Client: The target is acyl-CoA thioester hydrolase from Chitinimonas: MTAAPPLTVDVFAMRWGDMDALGHLNNTLYYRFCEEARVNWLARHGWGVALSGGSGPILAASSCQFRQPLVYPCAVRVETFVKQIGNRSFTLAHRLSRDDAPEQTAAEAEAVIVWCDYTSGSALPLPDTLRAQLSGAPA

The starting minibinder is: MEIEFTYVGPGHYEVLFENRGVHYFLNLRGLNIEDPAEKEARFHDDTLDLLNSFDISADDIAEILAEIMRLFRASEAAQ

Folding the sequences together gives this model.
């Protein structure tokens, strides 16, 4: 990662039931931790689904590359970075690790978020305030 | 190629696949019949742009899109 600090850092407790049959965190749950981190940041800045009126964020796609398994018990640290800001979308990168060993990357994820009118489903330009929050506010 | 294709609601599908060790999720809203009069299903340009933004080879993208379309058409035929 070049230079910029994370947009936010979240820590989540892993539960025993989060593991799959191989004894590791279920792959689909990695994206759920990233989702919770995104939702937390958005809500804190006034962009919760109920607070956005008839428009707001929708996850268009995500990717996750697994490097090391996470095993219960574990506090999962999620660092969130702004990778790209488009006209109607933004891309976040997430780095996941154990909170007690944050230098050892367990997974790397990306999420593409599109701003949509919830009634029509159409993509909308990012609100100017949100764009400012993503691009400069945390500095 | 193993793709999990899930109907969520009208015009809304969720797709999960793995490519070269990376796991992908796509939230396909408006997987569109771009010309309903001709009954031709097409991917929205935003879906194509989205897939091209990831580090997936062009050949793999073509295979992924072909399989998603096959699953979509099978889903519509079961209606």
């Amino acid at each position: 990662m070049t230079a910029a600090p994370p947009l936010t850092v979240d820590v989540f407790a892993m539960r025993w039931g989060d593991m799959d049959a191989l004894g590791h965190l279920n792959n689909t749950l990695y994206y759920r931790f990233c989702e919770e981190a995104r939702v937390n940041w958005l809500a804190r800045h006034g962009w919760g689904v109920a607070l956005s009126g008839g428009s707001g964020p929708i996850l268009a796609a995500s990717s996750c590359q697994f490097r090391q398994p996470l095993v219960y018990p574990c506090a999962v640290r999620v660092e969130t970075f702004v990778k790209q800001i488009g006209n109607r979308s933004f891309t976040l990168a997430h780095r996941l690790s154990r909170d007690d060993a944050p230098e050892q990357t367990a997974a790397e994820a990306e999420a593409v978020i599109v701003w949509c009118d919830y009634t029509s489903g159409s993509a909308l330009p990012l609100p100017d305030t949100l764009r400012a929050q993503l691009s400069g506010a945390p500095a | 190629m193993e793709i999990e294709f899930t109907y969520v609601g009208p015009g809304h599908y969720e797709v999960l696949f793995e490519n070269r060790g990376v796991h992908y999720f796509l939230n396909l809203r408006g997987l569109n019949i771009e010309d309903p009069a001709e009954k031709e299903a097409r991917f929205h340009d935003d879906t194509l742009d989205l897939l091209n933004s990831f580090d997936i080879s062009a050949d793999d993208i073509a295979e992924i899109l072909a399989e998603i379309m096959r699953l979509f058409r099978a889903s519509e035929a079961a209606q």

Consultant: All structures and binding changes here are computed predictions for each variant, not measurements.

Client: How does F25K, in the binder's third strand, fare against the starting design?

Consultant: It is predicted to fare worse. Lysine keeps the backbone hydrogen bond to target Ser62 but loses phenylalanine's packing against target Leu59, which may account for the drop.

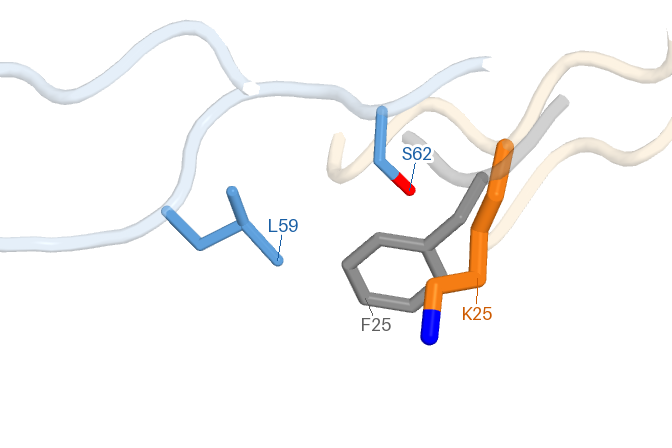
F25K beside target Leu59 and Ser62, with the old side chain gray, the new one orange and target residues blue. Only one of the repeated predictions is pictured each time, with dashes for its possible hydrogen bonds; the text goes by what most predictions agree on, which may be fewer bonds.

Client: Does predicted binding survive V22N, on the same strand, intact?

Consultant: No, it weakens in the model. Both side chains rest against target Gln65, so the contacts don't explain it. Valine's greater preference for strands may matter.

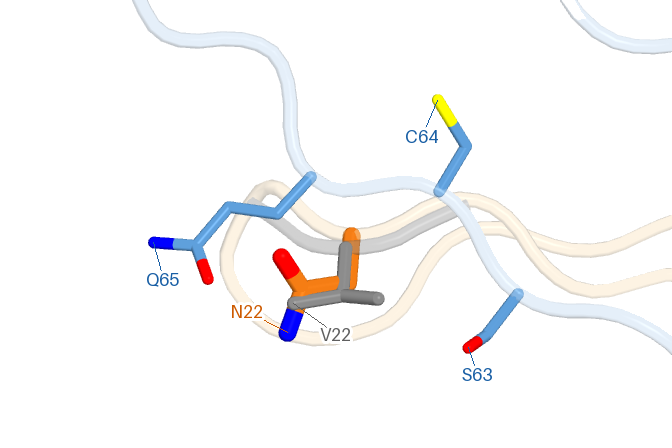
V22N with target Ser63, Cys64 and Gln65.

Client: How does L50Q, in the first helix, rank?

Consultant: The starting design is predicted to bind more strongly. Leucine covers target Ala60, Ala61 and Val112, whereas glutamine only grazes the alanines. A polar amide probably suits this nonpolar patch poorly.

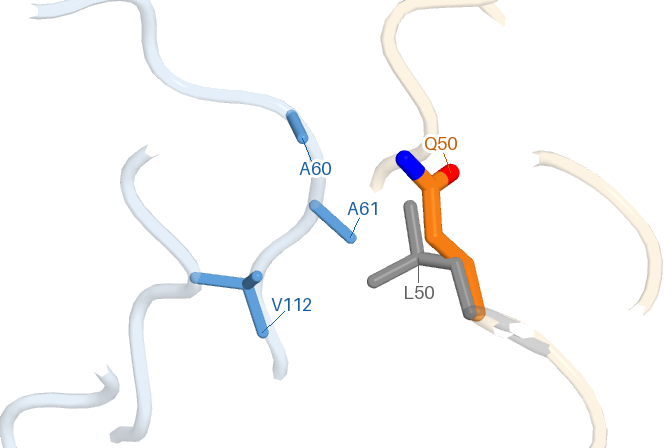
L50Q with target Ala60, Ala61 and Val112.

Client: What does Y24H do in the third strand?

Consultant: It greatly enhances predicted binding and becomes the current lead. Either ring lies against target Ser63, while binder Leu50 loses contact with target Val112. Neither observation explains the gain.

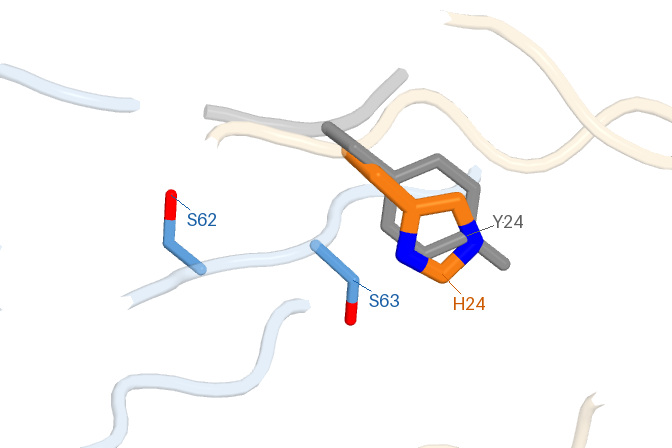
Y24H with target Ser62 and Ser63.

Client: Does the loop mutation R29I improve or worsen things?

Consultant: It worsens predicted binding sharply. Isoleucine settles against target Ile58, which arginine only brushes. Binder Leu50 regains target Val112, but binder Phe54 loses target Ser62. Added nonpolar contact is evidently no guarantee of improvement.

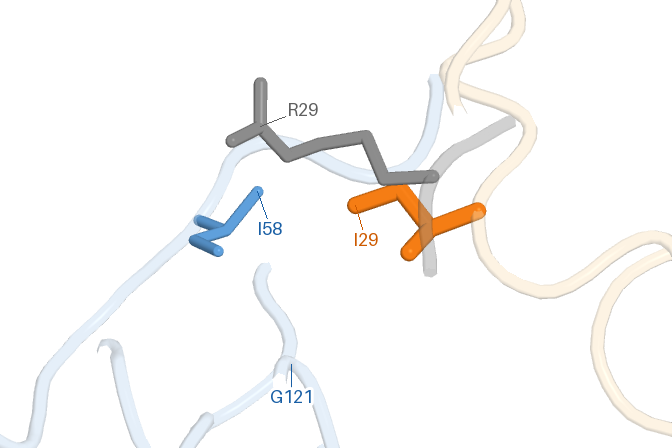
R29I with target Ile58 and Gly121.

Client: How does F54W, just past the first helix, fare?

Consultant: Worse than the current lead, by prediction. Both rings touch target Ala61, Ser62 and Ser63, leaving the cause unclear, though the bulkier tryptophan may fit less comfortably.

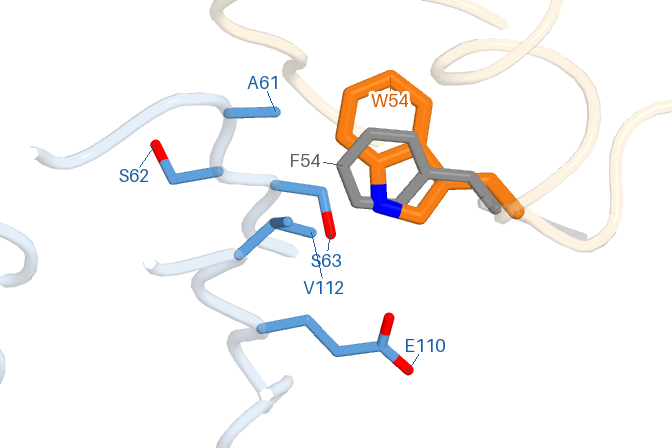
F54W with target Ala61, Ser62, Ser63, Glu110 and Val112.

Client: Does modelled binding survive the loop mutation N32D?

Consultant: Yes, it looks intact in the model, and the current lead stays. Neither residue makes lasting contact with the target, which may be why the added charge matters little.

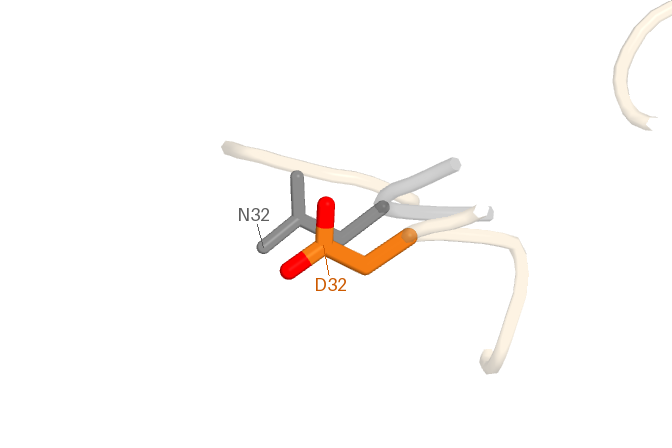
N32D, with no target residue close enough to draw.

Client: Rank F25S against the current lead.

Consultant: They are predicted to be about equivalent, so Phe25 stays. Serine keeps the backbone bond to target Ser62 but gives up packing against target Leu59. Meanwhile, binder Arg29 meets target Ile58 and replaces binder Asn27 in hydrogen bonding to the Leu59 backbone, possibly compensating.

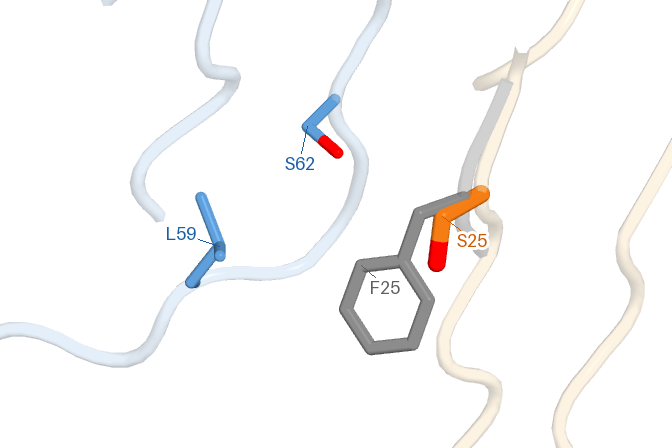
F25S with target Leu59 and Ser62.

Client: Explain what S53K does in the first helix.

Consultant: It enhances predicted binding and joins His24 in the current lead. Serine scarcely reaches target Glu110 and Val112, while lysine lies against Val112. Its long hydrocarbon stem may be what helps, since no salt bridge appears.

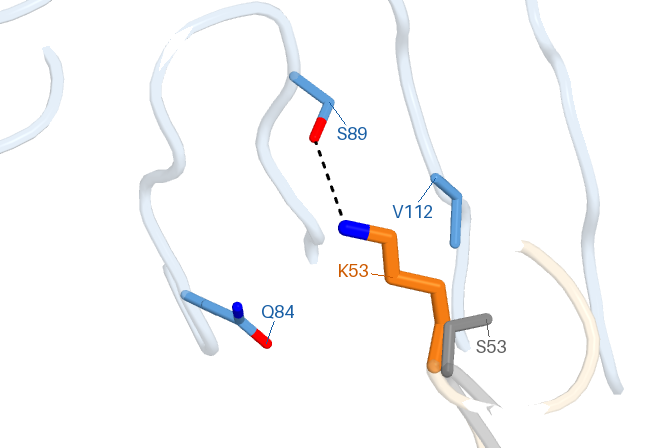
S53K with target Gln84, Ser89 and Val112.

Client: Does H23L, in the third strand, help or hurt?

Consultant: It hurts predicted binding greatly. Leucine retains histidine's backbone bond to target Cys64 and contact with target Phe66, and adds packing and a backbone hydrogen bond to target Tyr31. Binder Phe54, however, loses target Val112. That may contribute, but the size of the drop is unexplained.

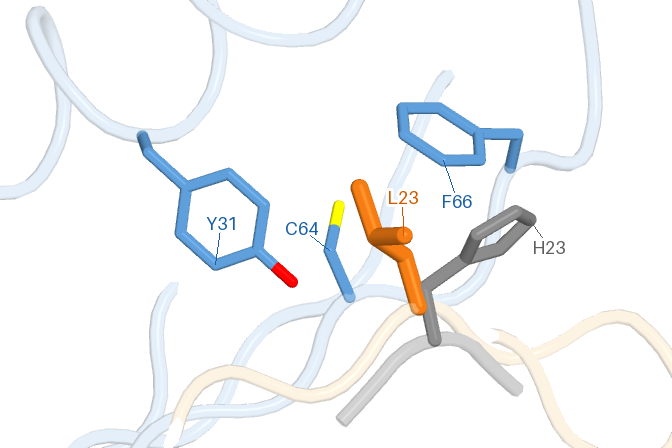
H23L with target Tyr31, Cys64 and Phe66.

Client: How does F25L compare with the current lead?

Consultant: It is predicted to fare worse. The backbone bond to target Ser62 persists, but packing against target Leu59 disappears, so being nonpolar seems insufficient. Serine loses that packing without penalty in an earlier step, suggesting the cost depends on how neighbours adjust.

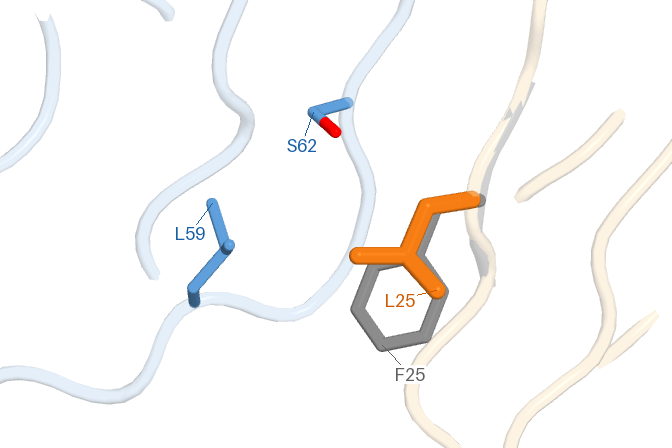
F25L with target Leu59 and Ser62.

Client: Does predicted binding hold up under K53Y?

Consultant: Yes, it is computed to be about the same, and Lys53 stays. Tyrosine keeps the contact with target Val112 and adds a hydrogen bond to target Ser89, to no clear benefit. Reaching Val112 seems more important than carrying a charge.

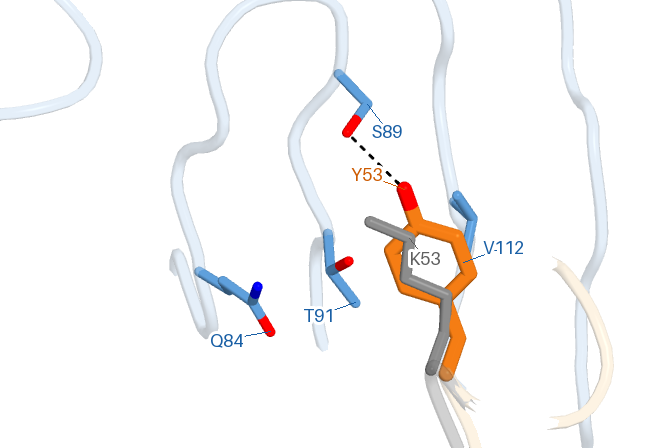
K53Y with target Gln84, Ser89, Thr91 and Val112.

Client: Which ranks higher, L50Y or the current lead?

Consultant: The current lead is expected to bind more strongly. Tyrosine covers target Ala60 and Ala61 as leucine does, but its rigid ring and hydroxyl may suit them less well.

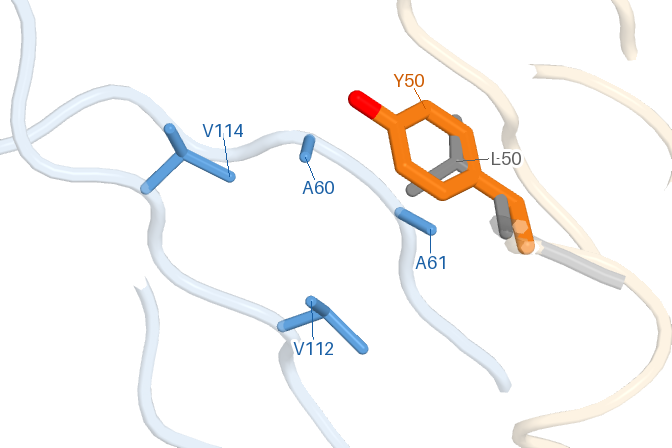
L50Y with target Ala60, Ala61, Val112 and Val114.

Client: What does L50Q do now that the binder carries His24 and Lys53?

Consultant: It severely impairs predicted binding. Leucine sits against target Ala60 and Ala61, but the glutamine variant cannot be placed reliably, so its contacts are unknown. The direction matches the earlier glutamine step.

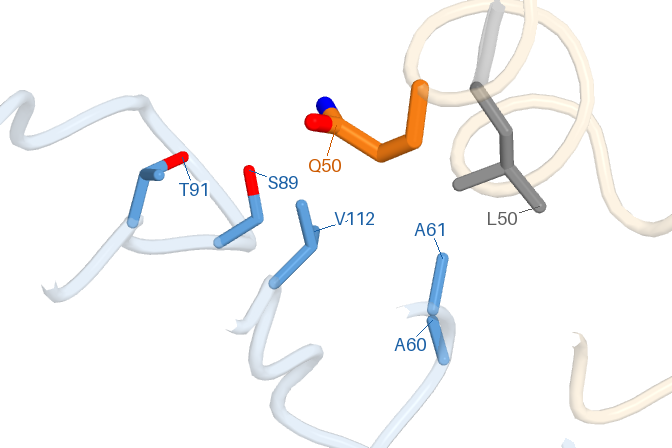
L50Q with target Ala60, Ala61, Ser89, Thr91 and Val112.

Client: Can you tell me whether L50V improves or worsens the design?

Consultant: It worsens predicted binding. Valine keeps target Ala61 but loses Ala60, probably because it is too short to span both.

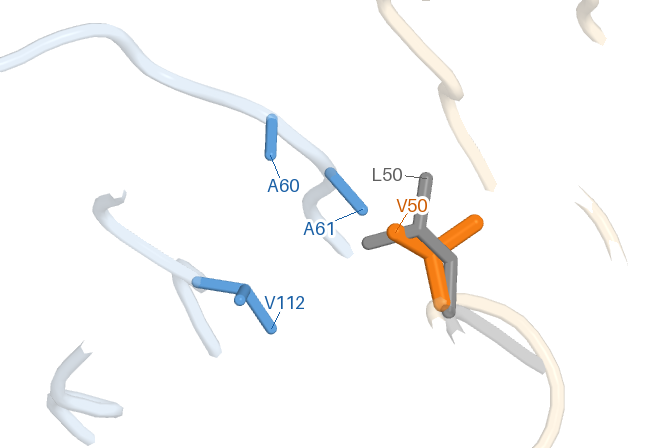
L50V with target Ala60, Ala61 and Val112.

Client: And how does L50W fare?

Consultant: Far worse in the prediction. Tryptophan keeps target Ala60 and Ala61 and reaches Val112, while binder Lys53 and Phe54 both lose that valine, suggesting the large ring crowds them out. A new hydrogen bond from the binder's His23 backbone to target Tyr31 doesn't rescue it.

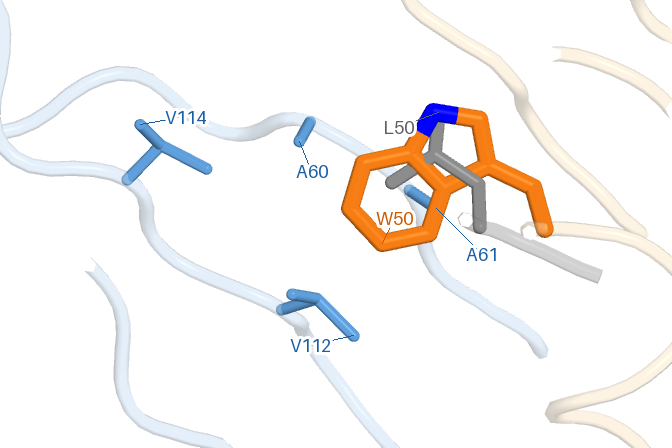
L50W with target Ala60, Ala61, Val112 and Val114.

Client: Does modelled binding survive the reversal H24Y?

Consultant: Yes, and it is predicted to improve, so the current lead now has Tyr24 with Lys53. Both rings again rest against target Ser63. Histidine is favored alongside binder Ser53 and tyrosine alongside Lys53, so the preference may depend on context, though the contacts don't show why.

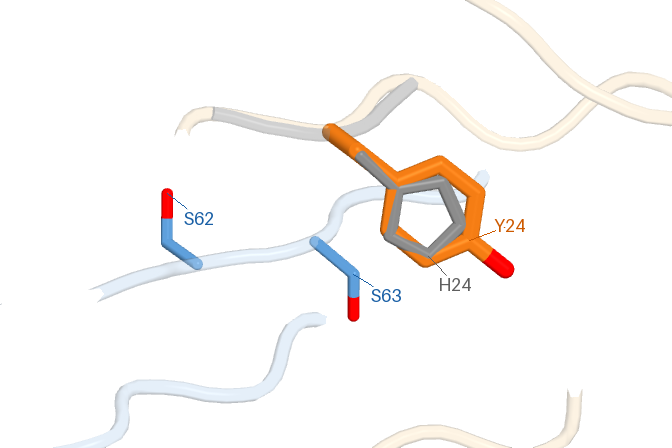
H24Y with target Ser62 and Ser63.

Client: Where does L26D, in the third strand, rank?

Consultant: The current lead is predicted to bind far more strongly. Leucine only skims target Ala60 and Ala61; aspartate makes no consistent contact, and the binder shifts on the target. Leucine may support the binder's own fold, a role a charged residue would fill poorly.

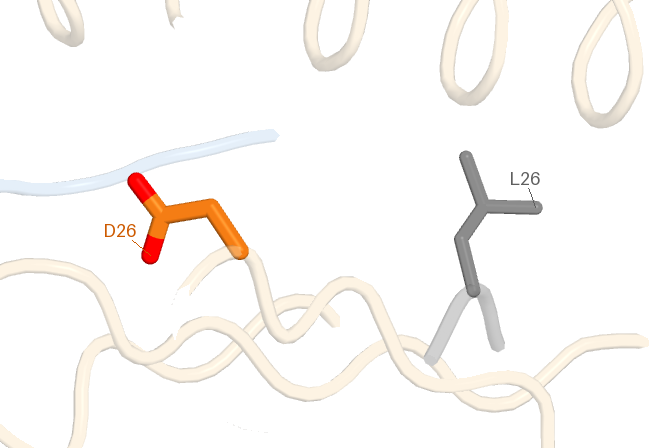
L26D, with the old binder laid onto the new pose and no target residue close enough to draw.

Client: What does R29L do?

Consultant: It leaves predicted binding about unchanged, so Arg29 stays. Leucine makes fuller contact with target Ile58 than arginine does. So does isoleucine, whose earlier penalty therefore probably reflects its shape or the different background rather than that contact or the lost charge.

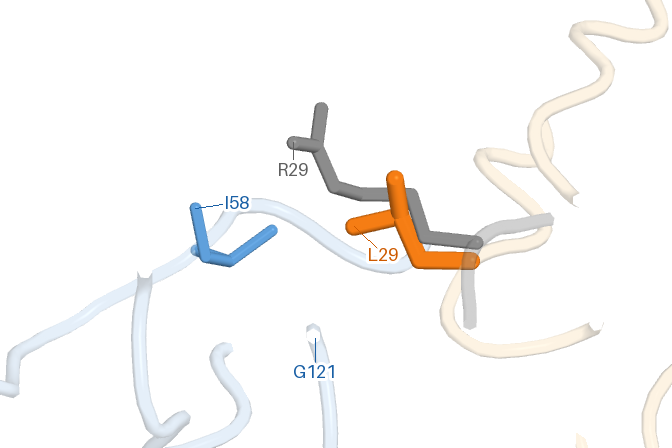
R29L with target Ile58 and Gly121.

Client: Which design is best overall?

Consultant: The predictions favor this one: MEIEFTYVGPGHYEVLFENRGVHYFLNLRGLNIEDPAEKEARFHDDTLDLLNKFDISADDIAEILAEIMRLFRASEAAQ

Because position 24 returns to tyrosine, S53K is its only difference from the start. It is predicted to bind far better than the starting design, with a confidently modelled interface.

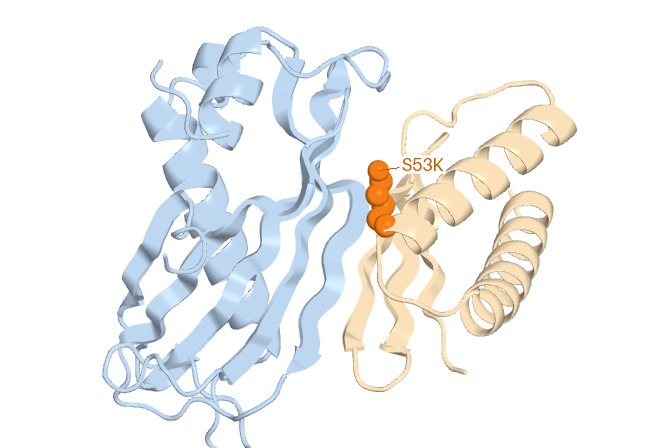
The final complex, with the target pale blue, the binder pale orange and the S53K side chain as orange spheres.

Client: So what does this target want from a binder?

Consultant: The predictions favor a binder strand paired with the target's own, with backbone hydrogen bonds from binder His23, Phe25 and Asn27 to target Cys64, Ser62 and Ala60, respectively. Along it, they favor valine at 22 against target Gln65, histidine at 23 against target Phe66, and phenylalanine at 25 against target Leu59, although serine is tolerated there in one background. The ring at 24 meets target Ser63, with tyrosine preferred once Lys53 is present.

Beside that strand, they favor closely fitted nonpolar packing: leucine at 50 over target Ala60 and Ala61, a side chain at 53 long enough to reach target Val112, and phenylalanine at 54 across target Ala61, Ser62, Ser63 and Val112.

They disfavor polar, shorter or aromatic replacements at binder position 50, along with asparagine at 22, leucine at 23, lysine or leucine at 25, aspartate at 26, isoleucine at 29 and tryptophan at 54. Judge any new contact together with what the rest of the interface gives up.